# Shaping a minibinder for an Arthrobacter DUF2384 protein

The target is a DUF2384 domain-containing protein from an unclassified Arthrobacter, and the sequence used may be a single domain of it. The site spans helices and their adjoining loops, mixing hydrophobic, polar and charged residues.

Target sequence: MSDGPEVIAQRLLTLLGDDVVAALLDVSTGEPGRWAIGQEVPNEEYLVKLADLDTLAGHLRTAFTPAQARLWLEGHDAHLNDRPIDVYRREGSAAVIEAIRAHEQGAFA

The starting minibinder, 83 residues long: NELEAMSLLADHLVKYPPPPNSPKRVIRTLRRIVKILKKLIKEFKKAMKKGGASKKDKKLLKRAEKLLKKLEKILKRMEKASQ

This is the structural model for those sequences.
């Protein structure tokens, strides 16, 4: 059984904070926090987006500290030739995960 | 670190607390978060005694304890309002 939206949102906030999660999902600041405690329930579209972001968060946890993950998401990445946060908003997790893997492989040169 | 991560969520909830008349499900979720934060504080204190405490560790613990106290007040108000 997959985790419900409250648990996913809690996990995301503990890694990235409400402001970064809101920016990634293109929702108002505070909304992910309200999901995290069940004050609001995300609609079906955002349930899918939460699950997708949770997959990305798993990869971020293996590659970065929380502070590094937040900085990496908002900075420029050479593999993407773009900001990971902007790529995520446009294309979802797959391209961003590939960039994380490239970052990890560069560290094991 | 788990305490630092949970403190980030706790900090958000202190800044944007749920209304006192929130549904019982919200109260249960907040109660669980408070319980987890208490457990992590206990574990962190134990680890600090074993391995020594850095200045950064002492700051984190102090912040986490302050957040726990504030969340407990919020939870108490919500529990009272739900009677």
């Amino acid at each position: 059984m997959s985790d419900g939206p409250e648990v996913i949102a809690q996990r995301l906030l503990t890694l990235l904070g409400d402001d970064v999660v809101a920016a990634l999902l293109d929702v108002s600041t505070g909304e992910p926090g309200r999901w995290a405690i069940g004050q609001e329930v995300p609609n079906e579209e955002y349930l899918v987006k939460l699950a997708d972001l949770d997959t990305l968060a798993g990869h971020l946890r293996t590659a970065f500290t929380p502070a590094q993950a937040r900085l990496w998401l908002e900075g420029h990445d050479a593999h993407l030739n773009d900001r990971p946060i902007d790529v995520y908003r446009r294309e979802g997790s797959a391209a961003v995960i590939e960039a994380i893997r490239a970052h990890e492989q560069g560290a094991f040169a | 670190n788990e305490l630092e991560a949970m403190s980030l969520l706790a900090d958000h909830l202190v800044k944007y607390p749920p209304p006192p008349n929130s549904p019982k499900r919200v109260i249960r979720t907040l109660r669980r978060i408070v319980k987890i934060l208490k457990k992590l504080i206990k574990e962190f204190k134990k680890a600090m005694k074993k391995g020594g405490a850095s200045k950064k560790d002492k700051k984190l613990l102090k912040r986490a304890e302050k957040l726990l106290k504030k969340l407990e007040k919020i939870l108490k108000r919500m529990e009272k309002a739900s009677q």

Every structure and outcome here is a prediction, and none rests on a binding measurement.

Each design applies a set of swaps to the template, meaning the best design so far. Swaps always refer to the binder. The first template is the starting sequence, which cannot be placed on the target with confidence.

## The binder's helices and first connecting loop

Design 1. What does A5N+L13F+R25L do?

Result: Predicted affinity decreases. Helix 1 gains an amide and an aromatic ring, while helix 2 loses a positive charge. Neither version has a reliable placement, so contacts cannot explain the loss.

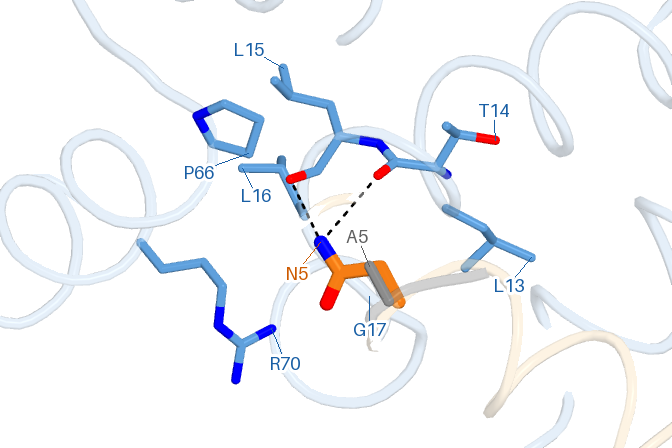
A5N near target L13, T14, P66 and R70, with the old binder laid onto the new pose, the old side chain gray, the new one orange and target residues blue. Dashes in these pictures mark polar contacts in a single prediction; a bond that most other predictions lack is treated as absent in the text.

Design 2. How does L9M+R32K+I33V fare?

Result: It comes out behind in the prediction. These conservative swaps keep binder positions 9 and 33 hydrophobic and position 32 positive. The binding geometry stays uncertain, and the template stands.

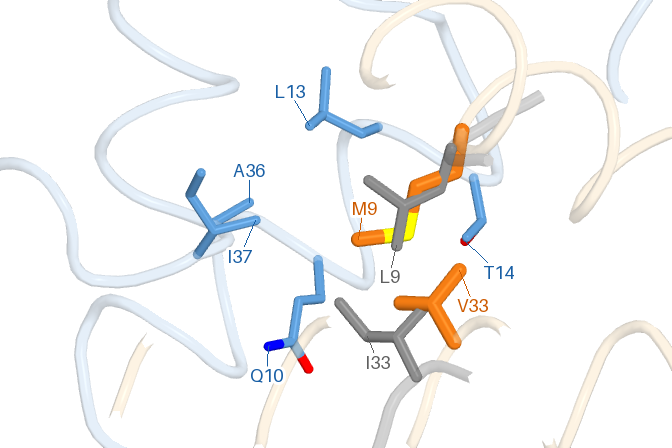
L9M+I33V, shown with target Q10, L13, T14, A36 and I37.

Design 3. What follows from S7N+L8Q+I36T?

Result: The set is predicted to weaken binding. Besides exchanging serine for asparagine, it makes a hydrophobic position polar in each of the first two helices. No dependable pose shows which swap matters.

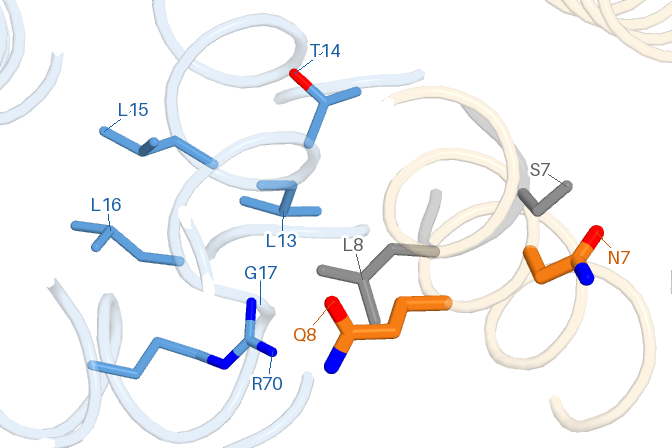
S7N+L8Q beside target residues L13 to G17 and R70.

Design 4. What is the effect of A5T+P18Y+T29N?

Result: This is a poorer predicted binder. The binder's loop trades a rigid proline for tyrosine, and the flanking helices receive threonine and asparagine. Neither is a strong helix former, but any structural cost is conjecture while the placement remains unresolved.

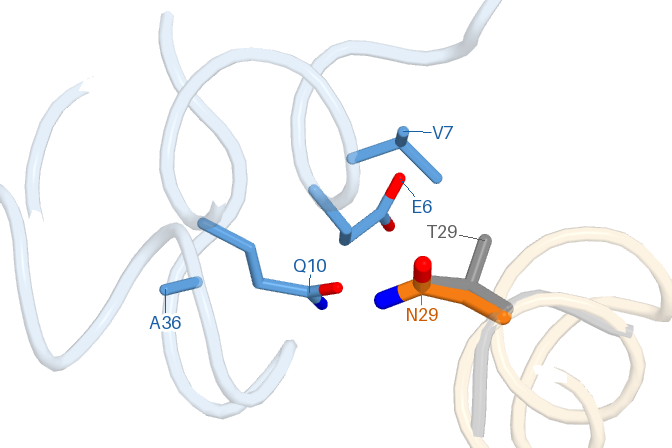
T29N with target E6, V7, Q10 and A36, the old binder laid onto the new pose.

Design 5. How does L8F+L13E+V26I compare with the template?

Result: It falls behind in the prediction. Two helix 1 leucines become an aromatic and an acidic residue, and a helix 2 valine grows slightly. Their partners on the target cannot be assigned.

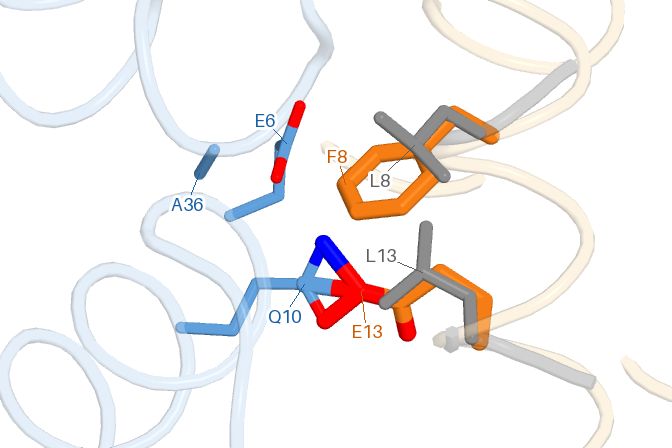
L8F+L13E with target E6, Q10 and A36, the old binder superimposed on the new pose.

Design 6. What happens with H12Y+L13H+I33Q?

Result: Predicted affinity decreases. Binder position 12 takes a larger ring, while positions 13 and 33 exchange hydrocarbon side chains for polar ones. The model still finds no convincing fit.

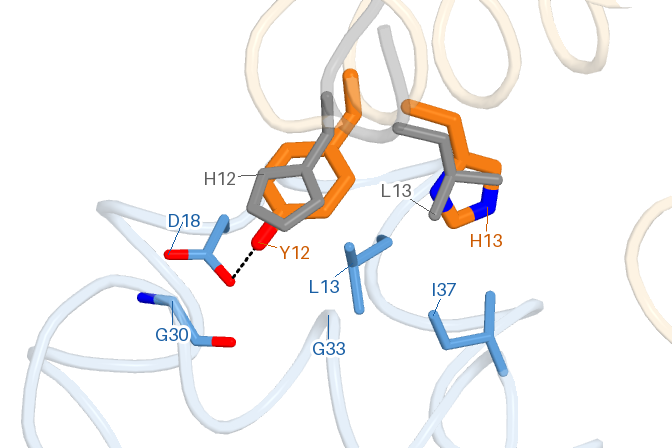
H12Y+L13H near target L13, D18, G30, G33 and I37.

Design 7. Where does L9I+P18A+R32F lead?

Result: It gives a poorer predicted binder. The swaps move a side-chain branch closer to the helix 1 backbone, remove a loop proline and replace a helix 2 charge with a ring. The pose is too uncertain to interpret.

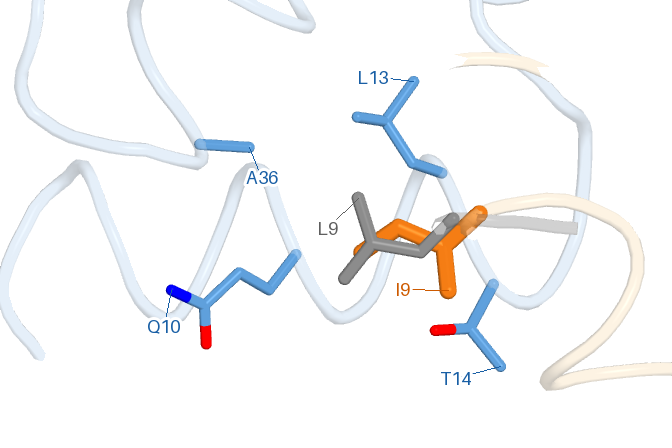
L9I alongside target Q10, L13, T14 and A36.

Design 8. What does L8Y+L9Y+R25K change?

Result: Binding is predicted to weaken. Neighbouring leucines in helix 1 become bulkier tyrosines, and binder position 25 keeps its charge but loses arginine's broad hydrogen-bonding group. No trustworthy contacts emerge.

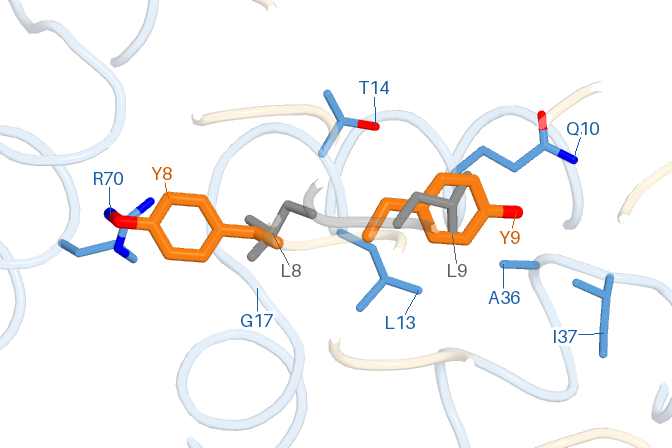
L8Y+L9Y with target Q10, L13, T14, I37 and R70.

Design 9. How does the binder respond to L8N+T29S+R63K?

Result: Its predicted affinity decreases. Helix 1 loses a hydrophobic side chain, with milder substitutions in helices 2 and 3. Its position on the target remains unsettled.

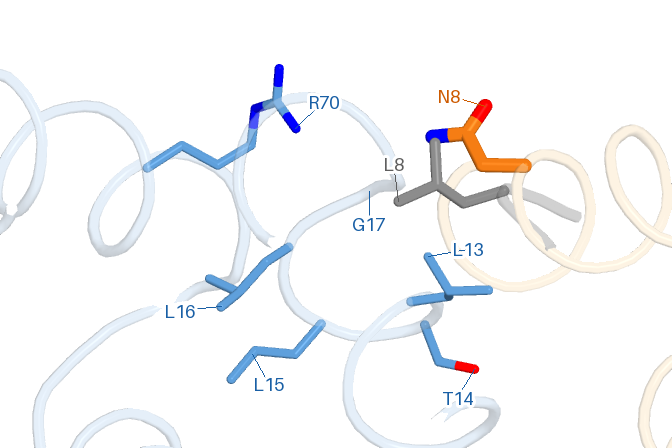
L8N next to target residues L13 to G17 and R70.

Design 10. What comes of A5E+M6L+T29R?

Result: The prediction puts it behind the template. Helix 1 gains a negative charge and a leucine, and helix 2 gains a long, positive side chain. Whether either charge finds a partner is unclear without a reliable pose.

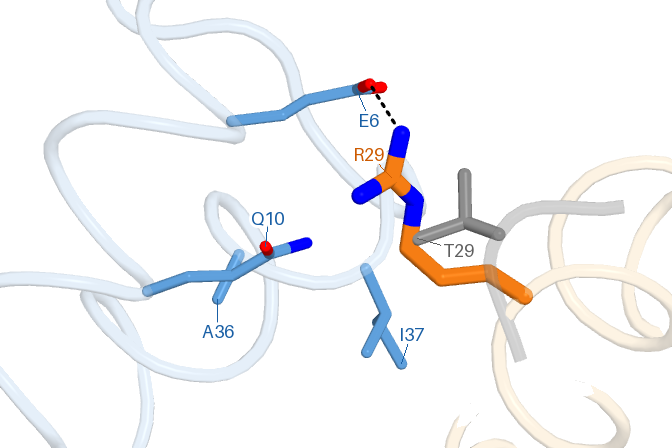
T29R, shown with target E6, Q10, A36 and I37.

Design 11. How does L13Y+R25H+R32T perform?

Result: It is a poorer predicted binder. A helix 1 leucine becomes tyrosine, and helix 2 loses two arginines. There is no firm placement to explain the outcome, and the starting sequence remains the template.

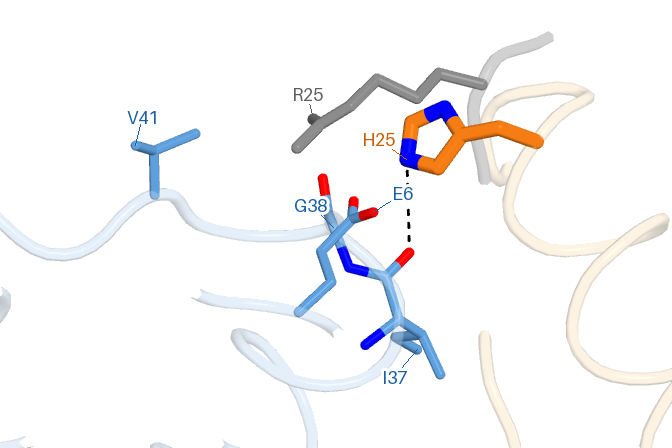
R25H near target E6, I37, G38 and V41.

Design 12. What is the effect of A47S+K59R+A64G?

Result: The modelled interface improves, and this design becomes the template. The binder now has a defined pose, with its A5 against target T14 and its H12 against target L13, D18 and G33.

Yet none of the new residues, S47 in helix 2 or R59 and G64 in helix 3, touches the target consistently. They may alter how the binder's helices sit together, but direct contacts do not explain the gain, and no single swap can take the credit.

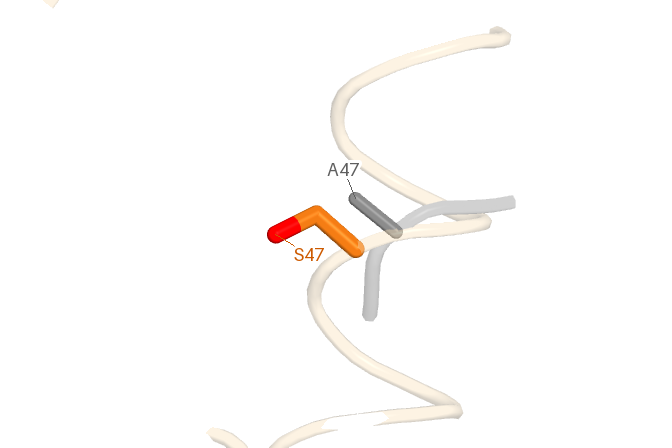
A47S, with no target residue close enough to be drawn.

## Helix 1 and the surface around target T14

Design 13. What happens with N1S+A5Q+H12A?

Result: Predicted affinity increases greatly, and all three swaps join the template. Binder Q5 keeps alanine's contact with target T14, reaches target P66 and forms a hydrogen bond to target R61. Glutamine's length and amide group suit a polar partner beyond alanine's reach.

Binder A12 still touches target D18 but gives up histidine's contacts with target L13 and G33. Nearby, binder L13 now rests on target G33, while binder Y16 gains packing against target D18 and a hydrogen bond to target T29. The smaller residue at position 12 plausibly lets these neighbours settle closer, although the swaps are not tested separately. Binder position 1 has no lasting contact before or after.

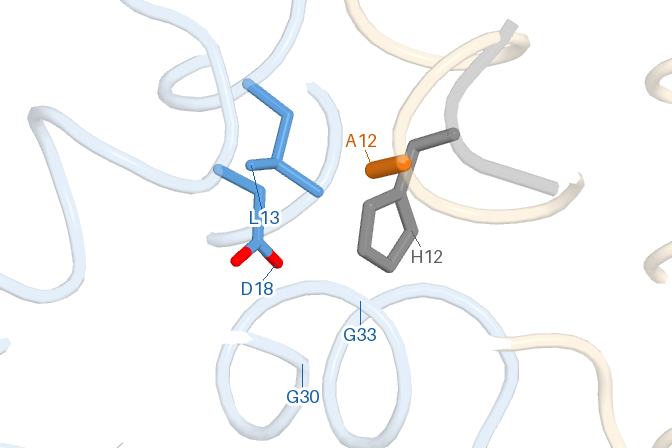
H12A beside target L13, D18, G30 and G33.

Design 14. How does L8Q+L9V+Y16R fare?

Result: The modelled interface deteriorates sharply, and the template is kept. In the template, binder L8 lies against target T14, and binder L9 against target Q10, L13 and T14. In the binder's loop, Y16 covers target D18, T29 and G30 and supplies a hydrogen bond.

After the swaps, the binder can no longer be placed reliably. Making one leucine polar, shortening the other and removing the ring probably strips away too much packing, but each swap's share is unknown.

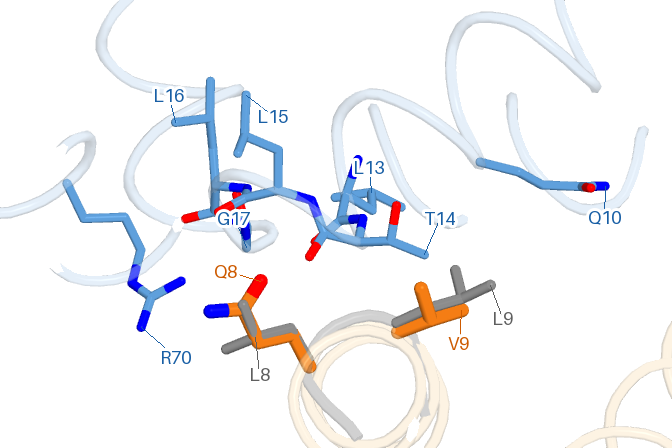
L8Q+L9V laid onto the earlier design's pose, with target Q10, L13, T14 and R70.

Design 15. What does E4W+Q5D+L8W do?

Result: It comes out far behind in the prediction and is not carried forward. Binder E4 only grazes target R70, whereas W4 meets target P66. Binder W8 keeps leucine's contact with target T14 and adds target R70. Binder D5 stays on target T14 and forms a salt bridge with target R61 in place of glutamine's hydrogen bond, but loses target P66.

New contacts therefore need not add up to a better design. Aspartate is a poor helix former, and the bulky tryptophans may disturb the fit, though the contacts alone establish neither cause.

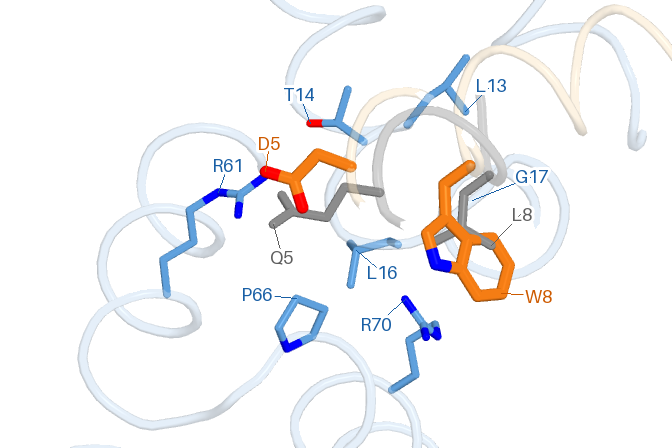
Q5D+L8W with target T14, R61, P66 and R70.

Design 16. What follows from E4F+Q5Y+R25L?

Result: The combination is predicted to weaken binding greatly, so the template stands. Binder F4 leans on target P66, replacing a faint contact with target R70. Binder Y5 lies against target T14, L15 and P66 but lacks the hydrogen bond to target R61.

In helix 2, binder R25 makes a salt bridge with target E6 and a hydrogen bond to the backbone of target G38. Leucine's side chain can do neither and finds no regular partner. The lost polar interactions seem to outweigh the added aromatic packing.

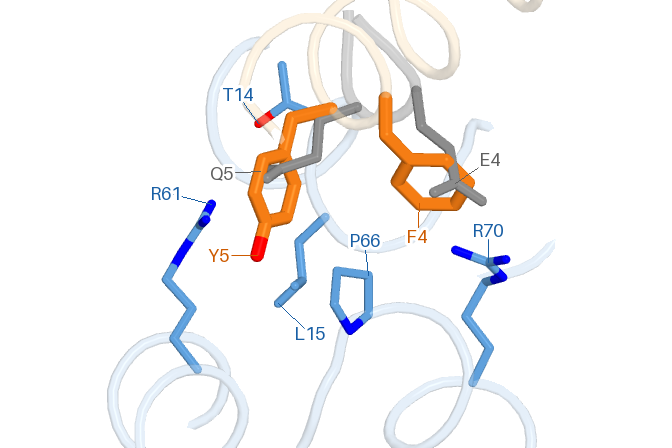
E4F+Q5Y near target T14, L15, R61, P66 and R70.

## Helix 2 and the surface around target Q10 and I37

Design 17. How does S7N+R32K+I36T compare with the template?

Result: Predicted affinity is about the same, and the swaps are not adopted. Binder positions 7 and 36 have no persistent target contact in either form. Binder R32 merely brushes target Q10, so losing that contact with lysine appears to cost little.

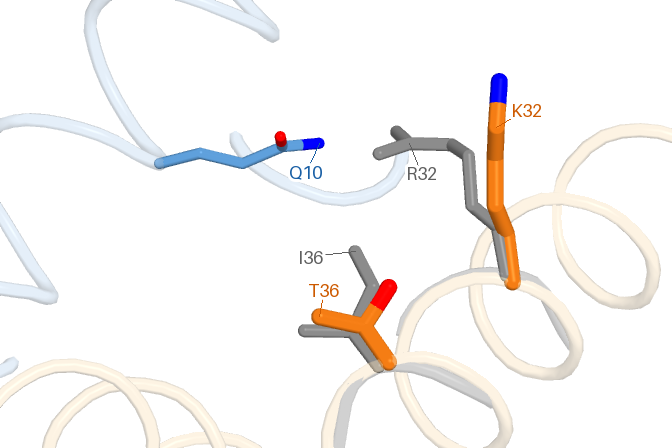
R32K+I36T, shown with target Q10.

Design 18. What comes of V26A+T29S+R32D?

Result: It comes out roughly level in the prediction, leaving the template in place. Despite their smaller size, binder A26 still meets target I37 and Q39, and binder S29 still meets target I37. Binder D32 loses the glancing contact with target Q10.

Elsewhere, binder Y16 gains a hydrogen bond to target D19, while target Q39 gains a hydrogen bond with binder S22 and packing from binder P23. These additions may offset the trimmed side chains.

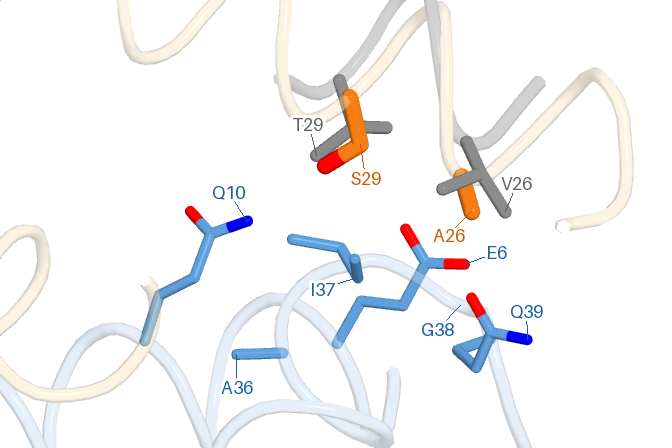
V26A+T29S with target E6, Q10 and residues A36 to Q39.

## The whole interface

The best design is design 13, a far better predicted binder than the start, with a confidently modelled interface. It carries N1S+A5Q+H12A+A47S+K59R+A64G.

Final sequence: SELEQMSLLADALVKYPPPPNSPKRVIRTLRRIVKILKKLIKEFKKSMKKGGASKKDKRLLKRGEKLLKKLEKILKRMEKASQ

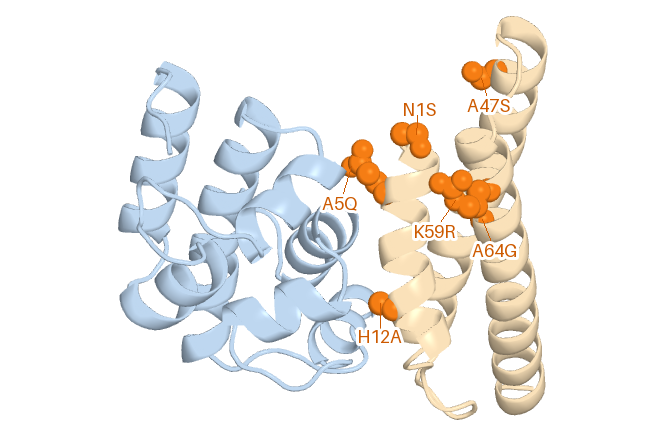
The final complex, with the target pale blue, the binder pale orange and side chains that differ from the start as orange spheres.

Because the swaps come in groups, preferences at single positions are inferences. On binder helix 1, the predictions favor glutamine at 5 to reach target R61, leucines at 8 and 9 around target T14, and a small residue at 12 beside target D18. A leucine at binder position 13 covers target G33 and I37. In the binder's loop, Y16 offers a ring and a hydrogen bond to target T29, while P18 rests on target I37.

On binder helix 2, they favor arginine at 25 to engage target E6 and the G38 backbone. Small to medium side chains suffice at binder positions 26 and 29, against target I37, and binder positions 7, 32 and 36 appear tolerant in this pose. Binder S47, R59 and G64 are worth keeping together, although their benefit seems indirect.

The predictions argue against crowding binder positions 4, 5 and 8 with aromatic rings, giving up the L8, L9 and Y16 packing together, or trading the polar links of Q5 and R25 for hydrophobic bulk.